Reading a nanobody interface with a succinyltransferase

How can a nanobody cover a surface assembled from strands, helices and loops, where nonpolar side chains lie among charged ones? Burying hydrocarbon is generally favorable, but the shapes must match, and polar groups stripped of water need new partners. This site on 2,3,4,5-tetrahydropyridine-2-carboxylate N-succinyltransferase from Pseudomonadota poses that problem.

Target sequence: MGIGGVLEPLQANPTIIEDNCFIGARSEVVEGVIVEENSVISMGVYIGQSTKIYNRETGEVTYGRIPAGSVVVSGSLPSACGKYSLYCAVIVKRVDAKTRAKTGINELLRNAE

Starting nanobody sequence: EVQLVESGGGLVQPGRSLTLSCAASGFTSGLTIMGWYRQAPGKQRELVAAILFFMTTYADSVKGRFTISRDNAKNSIYLQMNSLRPEDTALYYCAIHIITPGPGGRLKKRSYWGQGTQVTVSS

The two are predicted to dock like this:
């Protein structure tokens, strides 16, 4: 292995994927992003430091961190002017921790067509 | 194409145990719920147990008696059925539900089903 030219600039924040996460095919989680435990990232989801993470349940937009138990799919949000839409990651559900159990799976099965 | 093959069914006496296995073949990706359903003659198919990565749910009639588990290395799920009762007699199906986003913020489900394995609980 040779060191050719420039190595990537210093990475202050590595990518962190915590326990029991599933990362779907053709998804990317870029350096500096944290995916907290028990989260499910669907296929084809890109999450970089500047990717909006929209929580459908709360309406909040955040960056850089997928909270524990999140089910995440790809989506888009309209720009401020409304003339175009930009890619985002969407938290469609926060799936309960073990102690709050079982309604998450049944809700997914019931609400999907 | 995803294919599911169930095994482990049979005729057993009440109070005994069986373990059902479901081997998945083909590539599965995305947000995937795996589960066991059952259908007795003349009745509607009902969910028995389901697993999403690390969480489980069970029908009320089987809680405490049945346990679903998953072996990711073998791409398989299992249903341990203890304290079997005659009312557990049914054709048991393995299923996979792939959940994807759809229009208007709705979720879409694509489902794959096995052929079923018969469980008969009788004296």
């Amino acid at each position: 292995m040779g060191i050719g030219g420039v190595l990537e600039p210093l990475q202050a924040n590595p990518t962190i994927i915590e326990d029991n996460c599933f990362i779907g095919a053709r998804s990317e989680v870029v350096e500096g992003v944290i995916v907290e435990e028990n989260s499910v990232i669907s296929m084809g989801v890109y999450i970089g430091q500047s990717t909006k993470i929209y929580n459908r349940e709360t309406g909040e937009v955040t960056y850089g961190r997928i909270p524990a138990g999140s089910v995440v799919v790809s989506g888009s949000l309209p720009s401020a002017c409304g003339k175009y839409s930009l890619y985002c990651a969407v938290i469609v559900k926060r799936v309960d921790a073990k102690t709050r159990a079982k309604t998450g799976i049944n809700e997914l099965l019931r609400n999907a067509e | 194409e995803v294919q599911l093959v169930e095994s482990g069914g049979g005729l057993v006496q009440p109070g005994r145990s069986l373990t059902l296995s479901c081997a998945a073949s083909g590539f599965t990706s995305g947000l995937t719920i795996m589960g066991w359903y059952r259908q007795a003659p003349g009745k509607q198919r009902e969910l028995v147990a389901a697993i999403l990565f690390f969480m489980t749910t069970y029908a009320d009639s089987v809680k405490g008696r049945f346990t679903i588990s998953r072996d990711n290395a073998k791409n398989s799920i299992y249903l341990q059925m203890n304290s079997l009762r005659p009312e557990d007699t049914a054709l048991y199906y393995c299923a996979i539900h792939i959940i994807t986003p759809g229009p208007g913020g709705r979720l879409k489900k694509r489902s794959y089903w096995g052929q079923g394995t018969q469980v008969t609980v009788s004296s």

All structures and rankings here are computed predictions, unconfirmed by experiment. Numbering is sequential along each chain, and residues belong to the nanobody unless assigned to the target. Each design is built from, and compared with, the baseline, meaning the best design so far.

Problem. How does the starting design respond to F53M in CDR2 and R106E in CDR3?

Solution. It ranks about the same, so the baseline stays. Phe53 lies against target Asn20 and Phe22, whereas methionine meets target Asn38. Reversing the charge at 106 removes a salt bridge to target Glu113. Either these contacts matter little or the effects cancel.

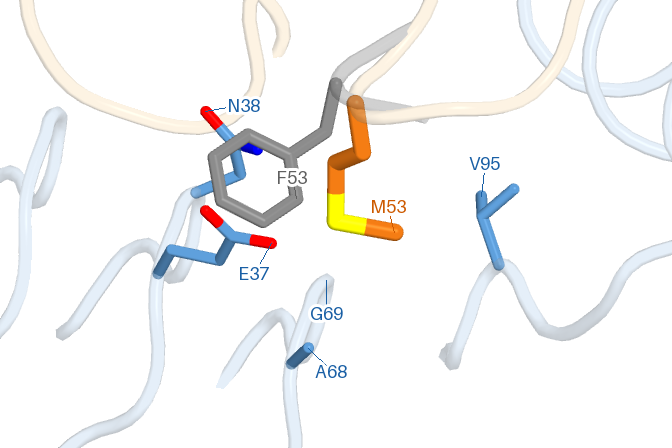
F53M near target Glu37, Asn38 and Val95, with the old binder overlaid on the new pose (old side chain gray, new orange, target residues blue). Only one of the repeated predictions is pictured each time, with dashes for its possible hydrogen bonds; the discussion ignores those that don't recur across predictions.

Problem. What follows from L31F in CDR1 with I51V in CDR2?

Solution. The design ranks lower and is set aside. In the baseline, Leu31 rests on target Val40 and Val71, while Ile51 only grazes target Ile105. The variant cannot be placed reliably, so crowding by the larger ring is only a possibility.

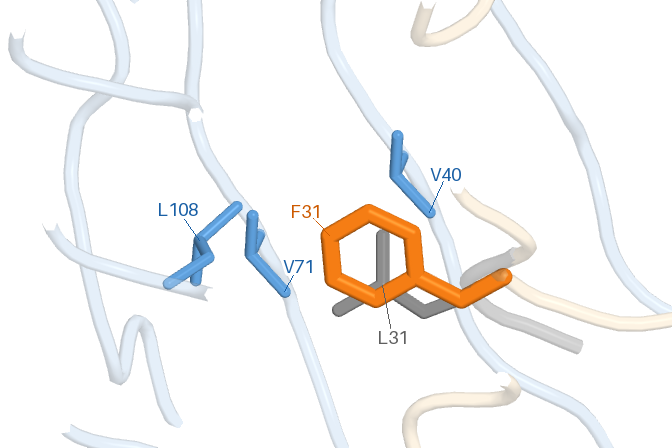
L31F beside target Val40, Val71 and Leu108.

Problem. How do T32I in CDR1 and P101V in CDR3 fare?

Solution. They rank far higher and form the new baseline. Thr32 has no steady partner, but isoleucine meets target Met43, a suitably nonpolar neighbor. Val101 keeps proline's contact with target Val73 and adds target Val90.

More of CDR1 also engages: Phe27 touches target Met43, Gly30 forms a backbone-to-backbone hydrogen bond with it, and Thr28 reaches target Arg26. Better seating of this loop may explain the gain, though neither substitution is tested alone.

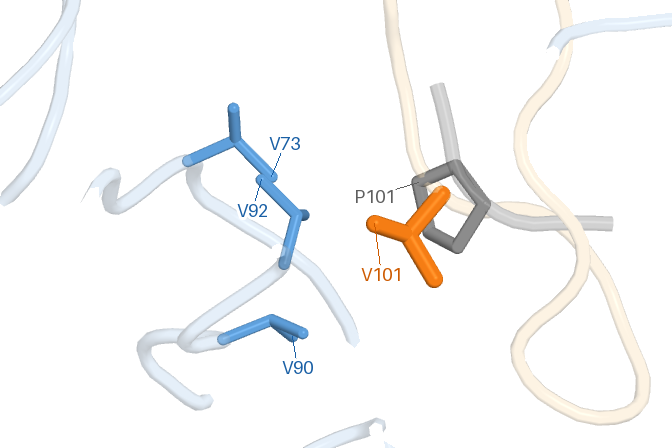
P101V near target Val73, Val90 and Val92, with the old binder overlaid on the new pose.

Problem. What does M55F do in CDR2?

Solution. The ranking holds level, and methionine stays. Both side chains touch target Arg100, but the ring trades target Ala101 and Ile105 for target Val40 and Thr103, apparently an even exchange.

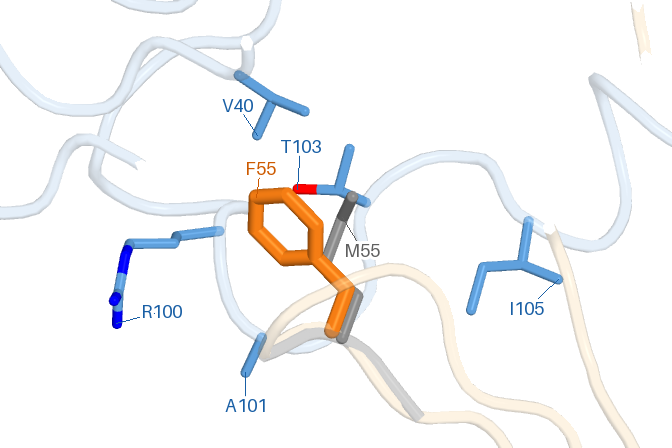
M55F among target Val40, Arg100, Ala101, Thr103 and Ile105.

Problem. What happens with V101Y and L107F, both in CDR3?

Solution. This design ranks far lower and is dropped. Tyr101 keeps target Val90 and reaches target Tyr54 and Arg56, but leaves target Val73. Phe107 retains leucine's neighbors, target Arg56, Val92 and Ala112, yet loses the backbone hydrogen bond to target Glu113. The added bulk plausibly displaces the loop, with either ring a possible cause.

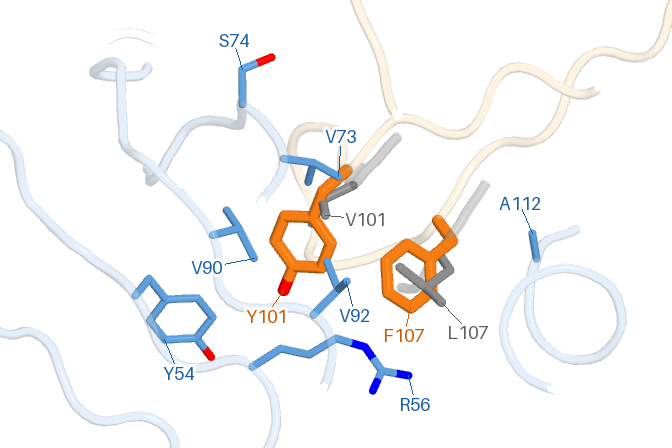
V101Y and L107F with target Tyr54, Arg56, Val73, Val90, Val92 and Ala112.

Problem. Where does T28V in CDR1 with L52W in CDR2 rank?

Solution. It ranks far lower, and neither substitution is kept. In the baseline, Thr28 touches target Arg26, and Leu52 leans on Ile105 in a target helix. Valine removes a hydroxyl and tryptophan demands much more room, but no dependable pose emerges to show which matters.

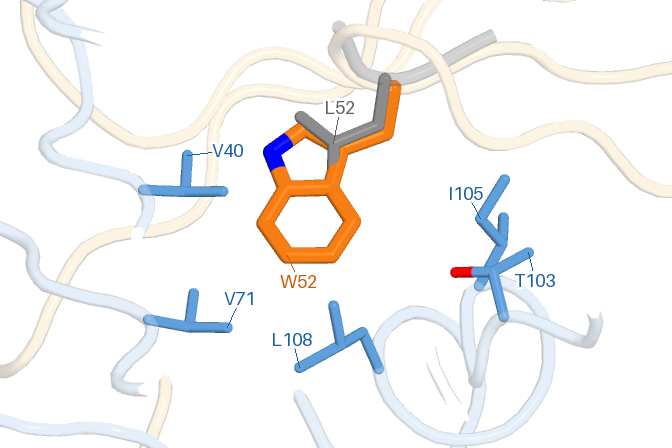
L52W near target Val40, Val71, Ile105 and Leu108.

Problem. What is the effect of I33F in CDR1 with F54D in CDR2?

Solution. The pair ranks far lower, leaving the baseline in place. Ile33 ordinarily sits against target Ile105, Leu108 and Leu109, and Phe54 against target Arg100. A rigid ring might fit that helical face poorly, and aspartate might be costly to bury. Both ideas remain conjecture because the variant's placement is uncertain.

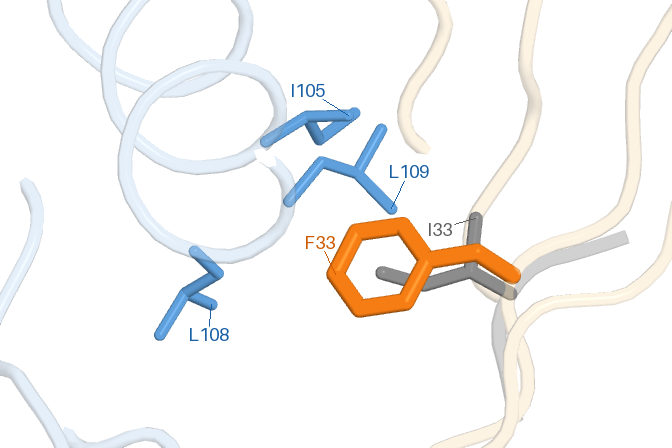
I33F beside target Ile105, Leu108 and Leu109.

Problem. How does R106K in CDR3 compare?

Solution. It ranks alongside the baseline, which keeps arginine. Either positive side chain only brushes target Glu113, suggesting that the starting design's salt bridge has little role in this pose.

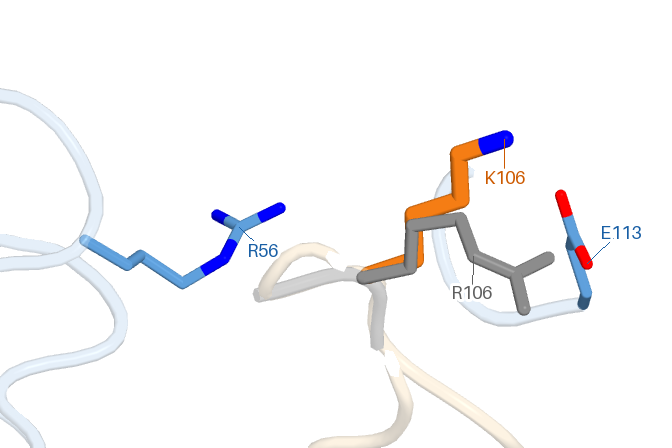
R106K with target Arg56 and Glu113.

Problem. What comes of F54N in CDR2 with R106N in CDR3?

Solution. The result ranks lower and is not carried forward. Asn106 gains a hydrogen bond to target Glu113, but Asn54 gives up phenylalanine's contact with target Arg100. Thr28 also parts from target Arg26, and framework Asn72 from target Phe22. The lost packing seems to outweigh the new bond.

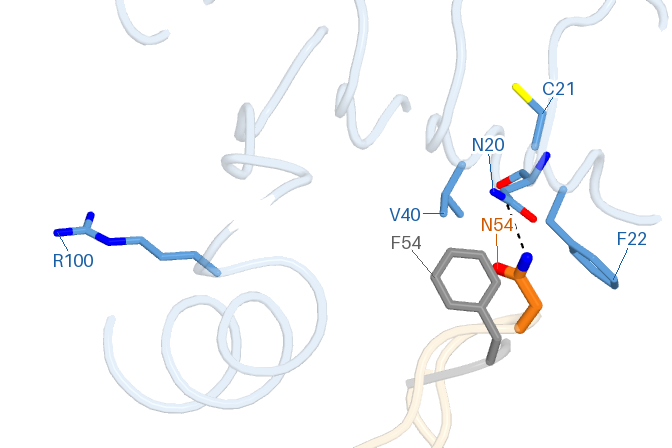
F54N near target Asn20, Phe22, Val40 and Arg100.

Problem. How do G30K in CDR1 and L52Y in CDR2 affect the ranking?

Solution. The design ranks far lower and is discarded. In the baseline, Gly30 bonds to the backbone of target Met43 and Leu52 touches target Ile105; the variant has no trustworthy pose. Glycine may allow a backbone shape that lysine resists. Both designs with an aromatic residue at 52 also fare badly, though each carries another substitution.

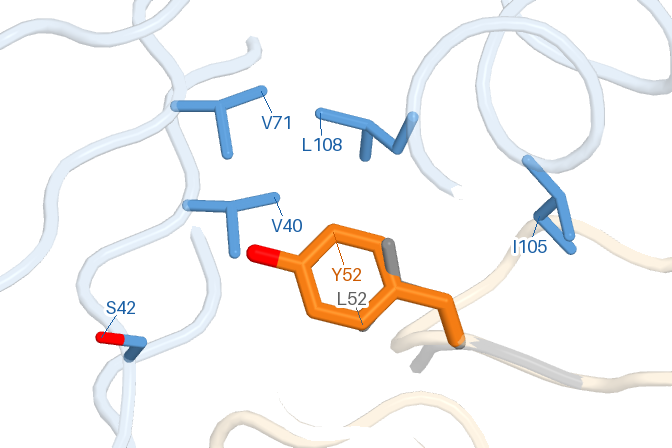
L52Y near target Val40, Ser42, Val71 and Ile105, with the variant overlaid on the earlier pose.

Problem. What does G105L do in CDR3?

Solution. It ranks higher and becomes the baseline. The backbone hydrogen bond to target Arg56 survives, and the new side chain reaches Tyr54 and Leu77 on the target's strands. Covering this nonpolar surface probably supplies the gain, even as Ile33 loses touch with target Leu108.

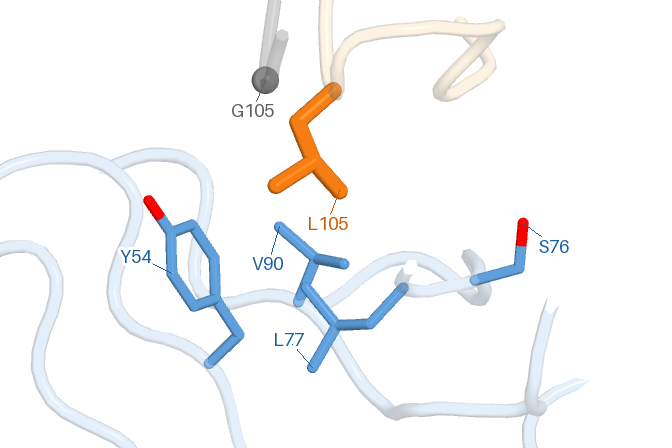
G105L among target Tyr54, Ser76, Leu77 and Val90.

Problem. What follows from M34P in CDR1 with L105G in CDR3?

Solution. This combination ranks lower, so Met34 and Leu105 remain. Glycine keeps the bond to target Arg56 but surrenders target Tyr54 and Leu77, consistent with the previous comparison. Contacts also shift around Ile33, Phe53 and Asn72. Neither residue at 34 steadily touches the target, so any effect of proline is presumably indirect.

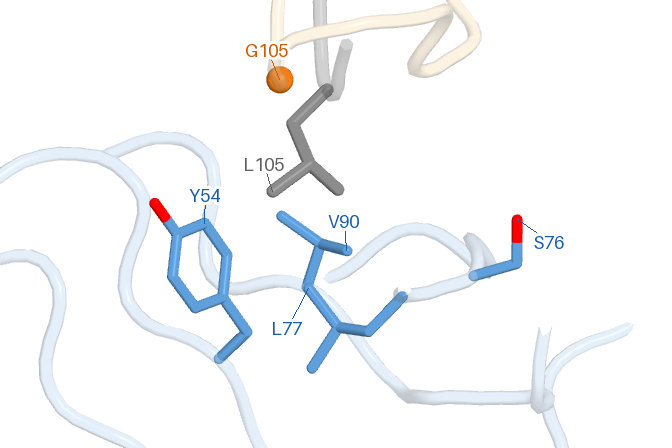
L105G with target Tyr54, Ser76, Leu77 and Val90.

Problem. How does L107I in CDR3 fare?

Solution. Isoleucine ranks lower, and leucine stays. Both isomers touch target Arg56, Val92 and Ala112 and bond to the backbone of target Glu113. Nearby, however, Ile99 loses target Leu108 and Ala112, while Ile33 regains target Leu108. Branching closer to the backbone may disturb the loop's packing.

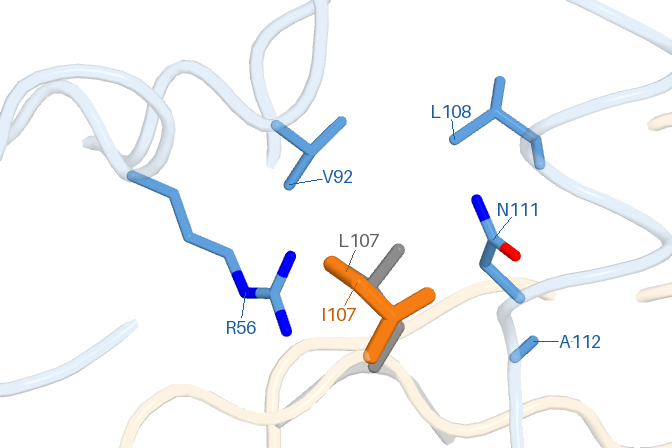
L107I near target Arg56, Val92, Leu108 and Ala112.

Problem. What is the effect of F54V in CDR2?

Solution. The rank is essentially unchanged, and the baseline stands. Phe54 now rests on target Val40, whereas valine finds no lasting partner. New contacts may compensate: Phe53 reaches target Asn20 and Cys21, and Ile33 reaches target Leu108.

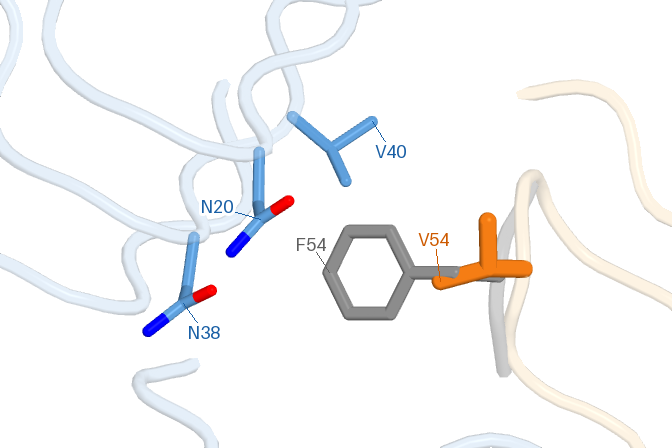
F54V near target Asn20, Asn38 and Val40.

Problem. Where does F27S in CDR1 with I99M in CDR3 rank?

Solution. Far lower than the baseline, which is retained. Small, polar serine loses phenylalanine's contact with target Met43, while Met99 preserves isoleucine's contacts with target Leu108 and Ala112. Thr28 also leaves target Arg26, and Leu107 leaves target Arg56. Loosening of CDR1 is a reasonable inference, although methionine may contribute.

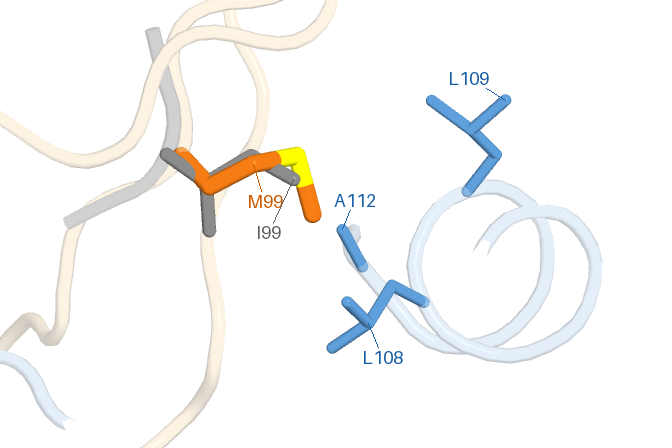
I99M beside target Leu108, Leu109 and Ala112.

Problem. What happens with F53A in CDR2 and V101A in CDR3?

Solution. The design ranks higher, and both substitutions are kept. Ala53 still touches target Phe22 and Val40, as phenylalanine does, while Phe54 moves from target Val40 to target Phe22. Ala101 merely skims target Val73, Gly75 and Val90, where valine packs, but Leu105 now reaches target Val90. Smaller side chains may let their neighbors settle, though the credit cannot be divided.

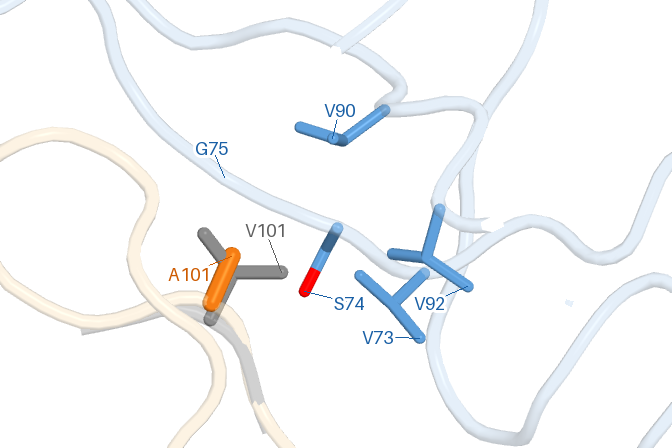
V101A with target Val73, Ser74, Gly75, Val90 and Val92.

This design is the best overall, differing from the start by T32I, F53A, P101A (by way of valine) and G105L. It ranks far higher than the start, and its interface is predicted with moderate confidence.

Final nanobody sequence: EVQLVESGGGLVQPGRSLTLSCAASGFTSGLIIMGWYRQAPGKQRELVAAILAFMTTYADSVKGRFTISRDNAKNSIYLQMNSLRPEDTALYYCAIHIITAGPGLRLKKRSYWGQGTQVTVSS

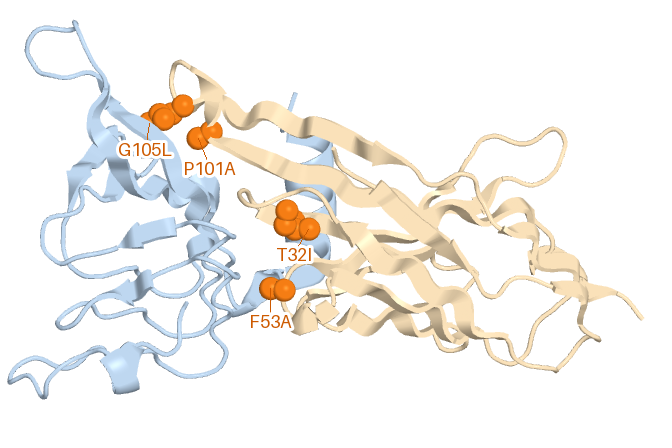
The final complex, with the target pale blue, the binder pale orange and side chains that differ from the start as orange spheres.

The predictions favor nonpolar packing supported by backbone hydrogen bonds. Phe27 and Ile32 cover target Met43, Leu31 meets target Val71, and Ile33, Leu52, Met55 and Ile99 line the helical face bearing target Ile105, Leu108 and Leu109. Gly30, Leu105 and Leu107 bond through their backbones to target Met43, Arg56 and Glu113, respectively. Single substitutions give the clearest preferences: leucine over glycine at 105, and leucine over isoleucine at 107.

Alanines at 53 and 101 are favored together, while 55 accepts either methionine or phenylalanine, 54 tolerates valine, and charge at 106 seems to matter little. On the weaker evidence of paired substitutions, the predictions advise against aromatic rings at 31, 33, 52, 101 and 107, polar replacements at 27 and 54, and lysine in place of Gly30.